Mutations at the interface of a nanobody and a VRR-NUC domain-containing protein

The target is a VRR-NUC domain-containing protein, with the sequence: MRTEKDIENYLKKKTKGLCLKFTSPGTIGVPDRIVVMNTGTFFVEVKAPGKKPRPSQVAMHKKIKEAGQHVWVVDSYESVDMALKEMENWV

The starting binder is a nanobody, numbered sequentially along its chain: QLQLVESGGGLVQAGGSLRLSCTASGSAYRMGWFRQGPGKEREFVAYIGRDGSSKYYADSVKGRFTISRDNAKNTLYLQMNSLKSEDTAVYYCAADQDSGYLQLVWGKGTRVTVSS

Structure prediction before any mutation:
Amino acid sequence: MRTEKDIENYLKKKTKGLCLKFTSPGTIGVPDRIVVMNTGTFFVEVKAPGKKPRPSQVAMHKKIKEAGQHVWVVDSYESVDMALKEMENWV
Amino acid sequence: QLQLVESGGGLVQAGGSLRLSCTASGSAYRMGWFRQGPGKEREFVAYIGRDGSSKYYADSVKGRFTISRDNAKNTLYLQMNSLKSEDTAVYYCAADQDSGYLQLVWGKGTRVTVSS
């Protein structure tokens, strides 16, 4: 069974660009990772398989979306593959 | 909870064609197909965005498989042409419900067997 760490490591390995840890001291619920590519900069929340973001994370993701950016929530190698393909083709 | 039901699997001769369908119980954002061959890990086959214009394929199926969707019917399709024995697998429909929330919901699968 794959862990959250396995999925995060897969994201780091498959990213064609930078996959940086994101923290914001004093702010609850920020996504785990910033992915920087030639197509843009993207936020990614990594969860263990089947786990959902906590309410504080959902609230923060909504704020980020309202500010015009996107947050991907991934919990499997398959969802990482789909997210990265979408980011690579972002217009 | 969104529910996904695949259909259209079966036995087909190599070089033949099959069309798979997946009906969702409600609106889905992204939809895709994955497959799991005997003794193998589940692998990506194809995925399609909400509006149907963004389509992505695994290299092993590019040029042979076509993904499409009908949003009025909440249905995803996979047209599989020039089938090979290597395409033998259980095919799973997957979907999410949010533009950034790629936590996938899975169907039960439909079996495709390609005989030589």
């Amino acid at each position: 069974m794959r862990t959250e760490k396995d999925i995060e490591n897969y994201l780091k390995k498959k990213t064609k660009g930078l996959c940086l840890k994101f923290t914001s001291p004093g702010t609850i619920g920020v996504p785990d990772r910033i992915v920087v590519m030639n197509t843009g900069t993207f936020f990614v929340e990594v969860k263990a398989p089947g786990k959902k973001p906590r309410p504080s994370q959902v609230a923060m993701h909504k704020k980020i979306k309202e500010a015009g950016q996107h947050v991907w929530v991934v919990d499997s190698y398959e969802s990482v593959d789909m997210a990265l393909k979408e980011m690579e083709n972002w217009v | 909870q969104l529910q996904l039901v695949e259909s259209g699997g079966g036995l087909v001769q190599a070089g033949g064609s099959l069309r798979l369908s997946c009906t969702a119980s409600g609106s889905a954002y992204r939809m895709g197909w994955f497959r799991q061959g005997p003794g193998k890990e589940r692998e990506f086959v194809a995925y399609i965005g909400r509006d149907g214009s963004s389509k992505y394929y695994a290299d092993s199926v590019k040029g042979r498989f076509t993904i499409s969707r009908d949003n009025a019917k909440n249905t995803l399709y996979l047209q599989m042409n020039s089938l090979k024995s290597e395409d033998t697998a259980v095919y799973y429909c997957a979907a999410d419900q949010d533009s950034g929330y790629l936590q996938l919901v899975w169907g039960k699968g439909t079996r495709v067997t390609v005989s030589s």

All structures and outcomes described here are computed predictions, and none has been verified by measurement.

The binder mutation G49K is predicted to place the variant above the starting design. Gly49 has no steady contact with the target, whereas lysine reaches target Glu86 and forms a salt bridge. Binder Arg30 and Tyr47 already engage this carboxylate, so a second positive charge plausibly suits the site. Nearby contacts also grow, although the salt bridge from binder Glu41 to target Arg2 is lost. This variant becomes the incumbent, the design on which further mutations are made.

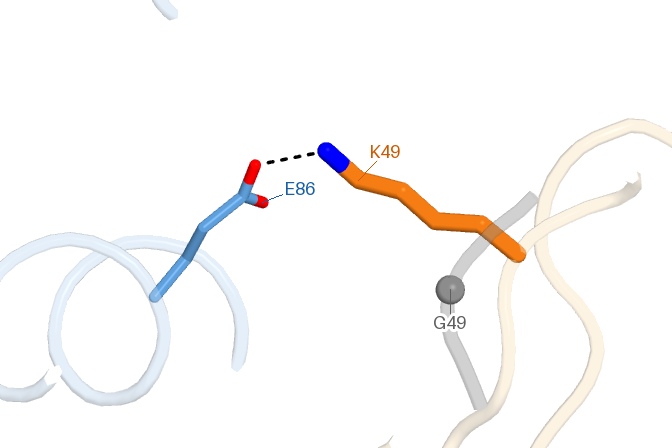
G49K beside target Glu86, with the old side chain in gray, the new one in orange and the target in blue. In every panel, a dashed line is a polar contact in that particular model; the discussion ignores those that don't recur across predictions.

Variant Y56W shows essentially no change in predicted affinity. Tryptophan lies against target Lys85, Glu86 and Asn89 just as tyrosine does, and the bridge from binder Glu41 to target Arg2 returns. Either ring seems sufficient to cover this stretch of helix, and the incumbent keeps Tyr56.

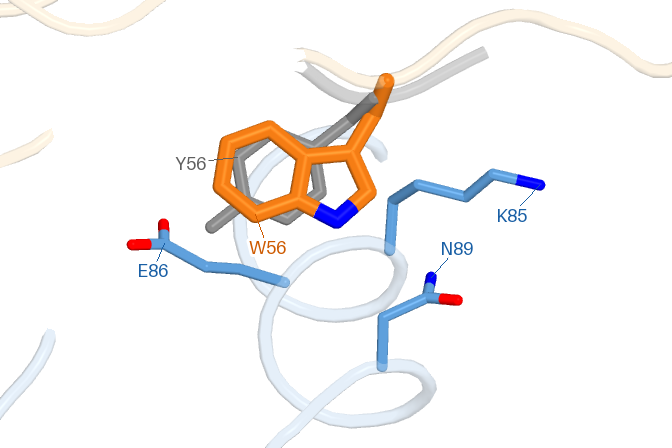
Y56W with target Lys85, Glu86 and Asn89.

If the binder acquires Y47R, the complex is expected to be far less stable. Tyr47 rests on target Met82 and hydrogen bonds to its backbone and to target Glu86. The arginine variant cannot be placed reliably, so its contacts are unknown, but a flexible, charged chain is presumably a poor substitute for the ring. Tyr47 stays.

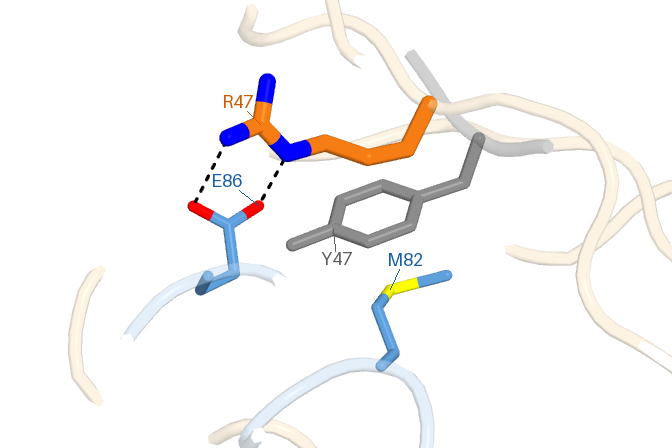
Y47R with target Met82 and Glu86.

In a word, the prediction for L104S is worse, and by a wide margin. Binder Leu104 fits against target Glu78, Ser79 and Met82, while the serine variant has no dependable bound structure. A small hydroxyl side chain probably leaves too much of this surface uncovered, and the mutation is dropped.

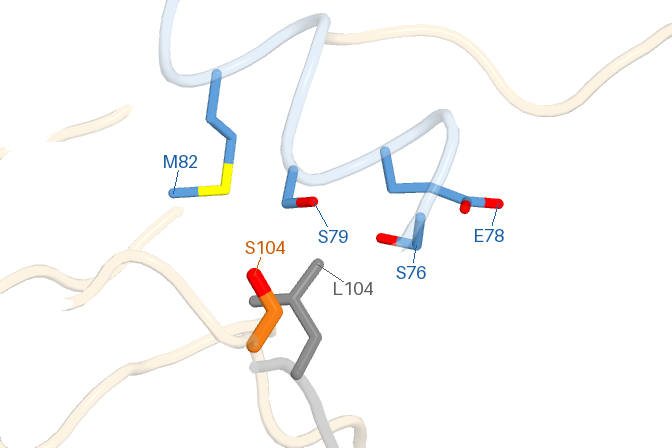
L104S with target Ser76, Glu78, Ser79 and Met82.

Modelling places L102N below the incumbent. Binder Leu102 nestles among target Trp72, Ser79, Met82 and Ala83, and its backbone hydrogen bonds to that of target Val73. Asparagine keeps the backbone bond but loses the packing, which suggests that an amide is ill suited to this largely nonpolar patch. Leucine is retained.

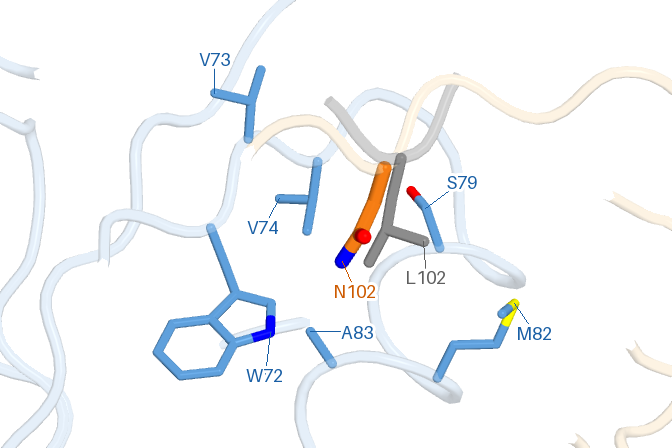
L102N with target Trp72, Val73, Ser79, Met82 and Ala83.

Variant Y56H brings a loss in predicted affinity. Histidine still meets target Lys85 and Asn89 but no longer touches Glu86. Since tyrosine and tryptophan both reach that residue and fare alike, the smaller, more polar ring probably covers too little of the helix. The incumbent stands.

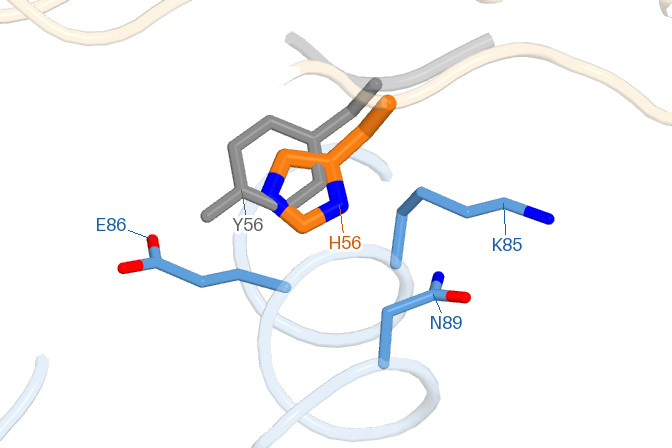
Y56H with target Lys85, Glu86 and Asn89.

With Y47K in the binder, the modelled complex is much less stable. As with arginine, no trustworthy binding geometry emerges. The two results together imply that a positive charge near target Glu86 cannot make up for tyrosine's hydrogen bonds and its flat contact with target Met82. Tyr47 is again kept.

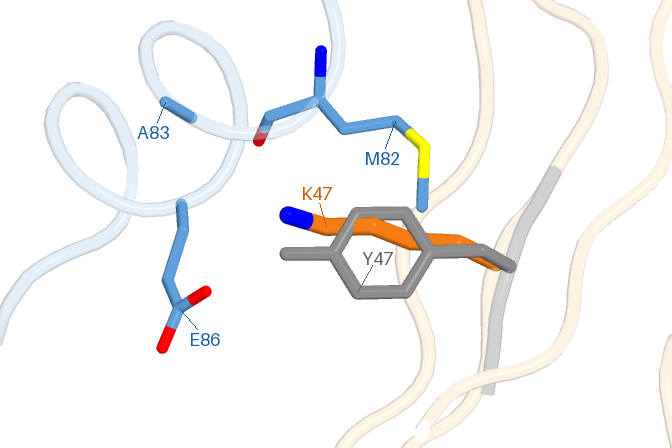
K47 of the Y47K variant laid onto the incumbent's pose, with target Met82, Ala83 and Glu86.

The computed effect of L102T is best summed up as neutral. Threonine preserves the backbone bond to target Val73 and the packing against Ser79 and Met82, while giving up Trp72 and Ala83. Its branched, methyl-bearing side chain may supply enough of the contact that asparagine lacks. The incumbent is unchanged.

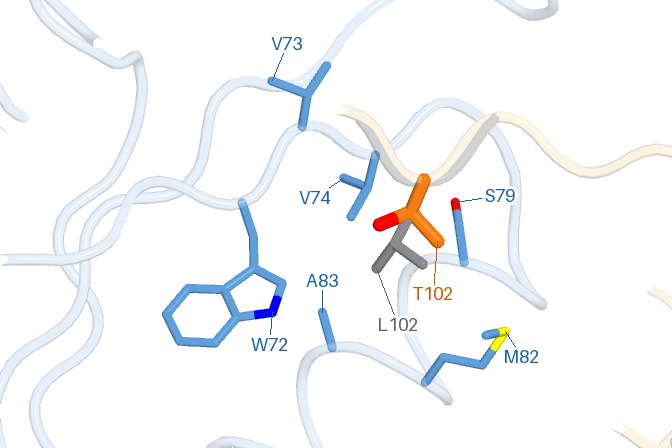
L102T with target Trp72, Val73, Ser79, Met82 and Ala83.

The prediction for Q103W falls far below the incumbent. Binder Gln103 hydrogen bonds to the backbone of target Lys51 and to target Asp75, against which it also rests. The variant's position on the target is uncertain, but a bulky indole may simply not fit this polar site. The mutation is discarded.

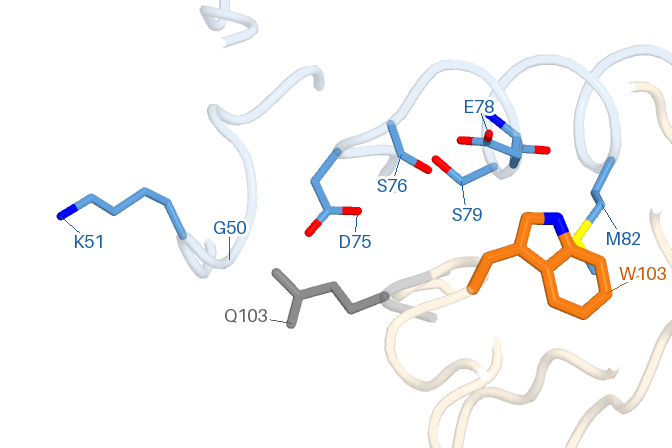
Q103W laid onto the incumbent's pose, with target residues including Gly50, Lys51 and Asp75.

The double variant G100A/L104V loses predicted affinity. Binder Gly100 only grazes the target, and alanine there gains a backbone hydrogen bond to target Val73. Binder Val104, however, scarcely reaches target Ser79 and Met82 and loses leucine's contact with Glu78. Shortening residue 104 is a plausible cause, in keeping with L104S, but the two effects cannot be separated. Neither mutation is kept.

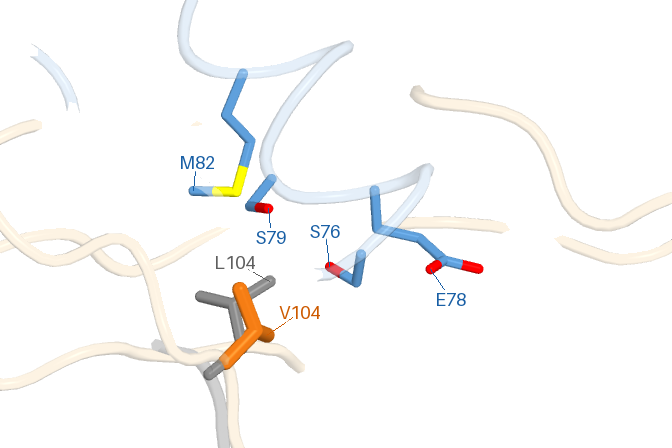
The L104V mutation of G100A/L104V, with target Ser76, Glu78, Ser79 and Met82.

If the binder takes on G100Y, the complex is predicted to be far more stable. Where glycine offers almost no contact, tyrosine lies against target Pro53, His61 and Val73, hydrogen bonds to His61 and pairs its backbone with that of Val73. Neighbouring binder Tyr101 also gains contact with target Lys52. The ring appears to occupy an unused surface that offers both nonpolar contact and a polar partner. G100Y joins G49K in the incumbent.

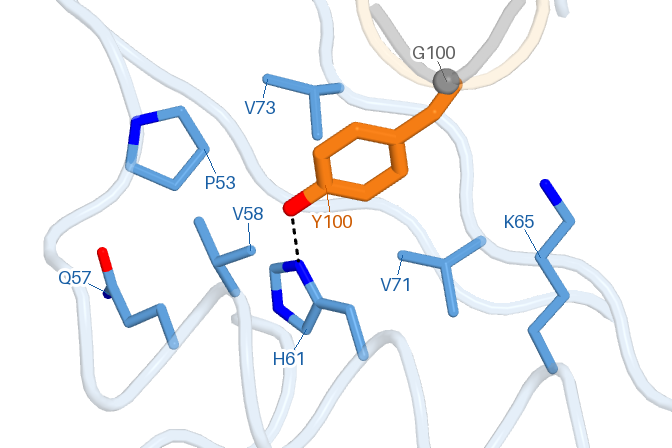
G100Y with target residues including Pro53, His61, Val71 and Val73.

In a word, the predicted verdict on L102I is better. In this incumbent, Leu102 touches target Ser79, Met82 and Ala83. Isoleucine keeps these and the backbone bond to Val73 and adds target Trp72, while binder Tyr100 gains target Val71. Branching close to the backbone, as in threonine, may suit this pairing with a target strand, now with a wholly nonpolar side chain. L102I is carried forward.

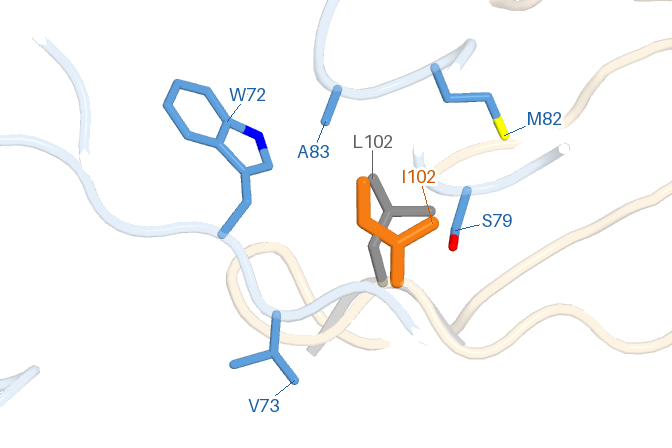
L102I with target Trp72, Val73, Ser79, Met82 and Ala83.

Modelling puts Y101R about level with the incumbent. Binder Tyr101 contacts target Lys52, Pro53, Val73 and Asp75 and hydrogen bonds to the backbone of Lys51. Arginine retains only Lys52 and Val73 and brings its positive charge close to that of Lys52. The contacts do not explain why this costs so little. The incumbent stands.

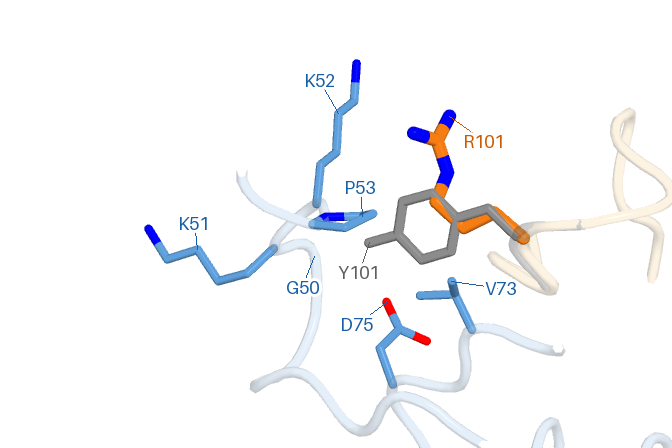
Y101R with target Gly50, Lys51, Lys52, Pro53, Val73 and Asp75.

Variant S99E shows a loss in computed affinity. Serine and glutamate alike only brush target Trp72, but the adjacent binder Tyr100 loses its hydrogen bond to target His61 and its packing against His61 and Val73. The harm therefore seems indirect, and a regained bond from binder Gln103 to the backbone of target Lys51 does not offset it. Ser99 stays.

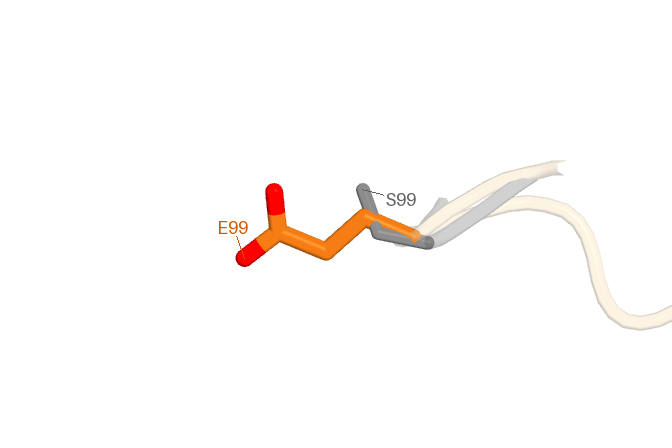
S99E, with no target residue close enough to be drawn.

Should the binder acquire R30M, the complex is expected to be much less stable. Methionine maintains arginine's contact with target Met82 but cannot form its salt bridge to Glu86. Binder Tyr47 gains contact with target Lys85 but loses its bond to the Met82 backbone, and binder Tyr56 parts from Glu86. The charge pair likely matters both in itself and in organizing its neighbours. Arg30 is retained.

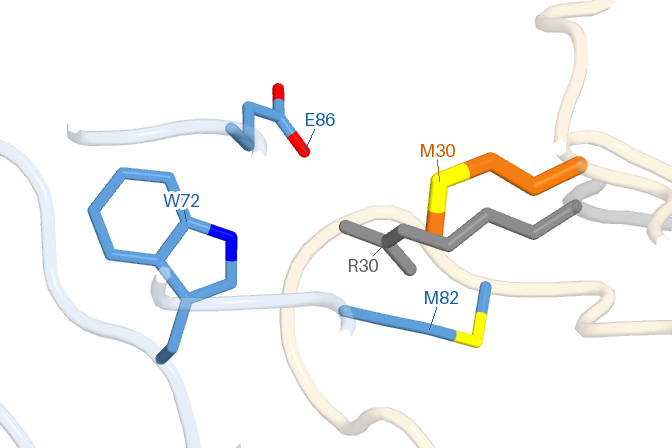
R30M with target Trp72, Met82 and Glu86.

The prediction for Y101R/Q103H can be summed up as better. Binder Arg101 gives up tyrosine's contacts with target Lys51 and Pro53 and keeps Lys52 and Val73, but now forms a salt bridge with Asp75 and a hydrogen bond to the Gly50 backbone. Binder Gln103 holds that backbone in the incumbent, whereas His103 bonds to Asp75. Because Y101R alone is neutral, histidine may help arginine settle differently, though Q103H is not tested alone. Both mutations are adopted.

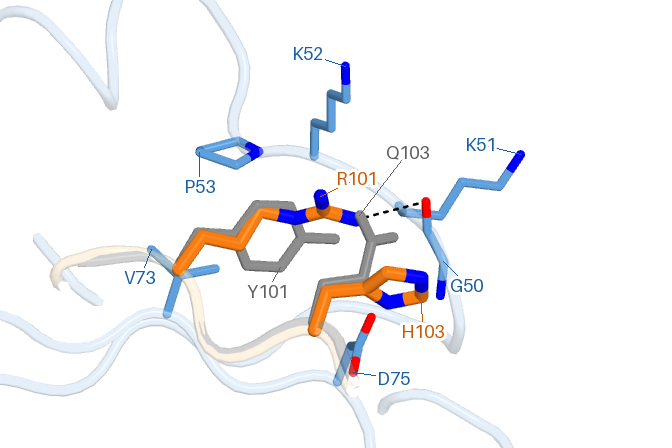
Y101R/Q103H with target Gly50, Lys51, Lys52, Pro53, Val73 and Asp75.

The best design overall, G49K/G100Y/Y101R/L102I/Q103H, has a confidently modelled interface and is predicted to bind far better than the starting nanobody: QLQLVESGGGLVQAGGSLRLSCTASGSAYRMGWFRQGPGKEREFVAYIKRDGSSKYYADSVKGRFTISRDNAKNTLYLQMNSLKSEDTAVYYCAADQDSYRIHLVWGKGTRVTVSS

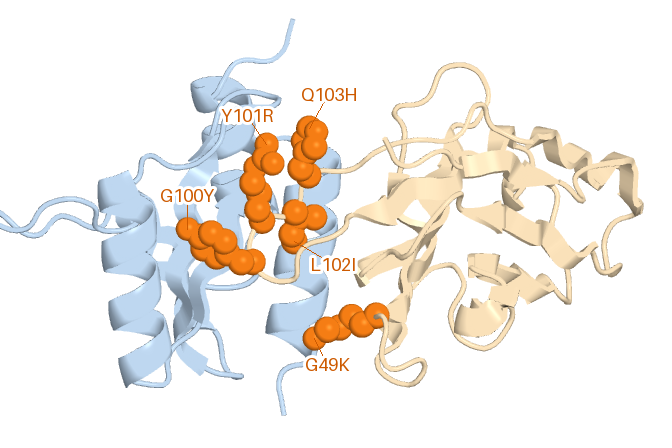
The whole final complex, with the target in pale blue, the binder in pale orange and the side chains that differ from the start as orange spheres.

The predictions favor a binder that engages both the target helix bearing Met82 and Glu86 and the strand bearing Val73. On the helix, they favor positive charges at binder positions 30 and 49 to pair with Glu86, tyrosine at 47 and leucine at 104 to cover Met82, and a large aromatic ring at 56. Along the strand, they favor backbone hydrogen bonds from binder positions 100 and 102, with tyrosine at 100 reaching target His61 and isoleucine at 102 filling the patch beside target Trp72. Arginine at 101 and histidine at 103 are favored as a pair, both addressing target Asp75.

The same predictions argue against trading the binder's Tyr47 for a flexible cation, removing the charge at 30, shrinking the side chain at 56 or 104, or introducing asparagine at 102, tryptophan at 103 or glutamate at 99. Added charge appears most useful where it finds a partner and leaves the packing around target Met82 and Val73 intact.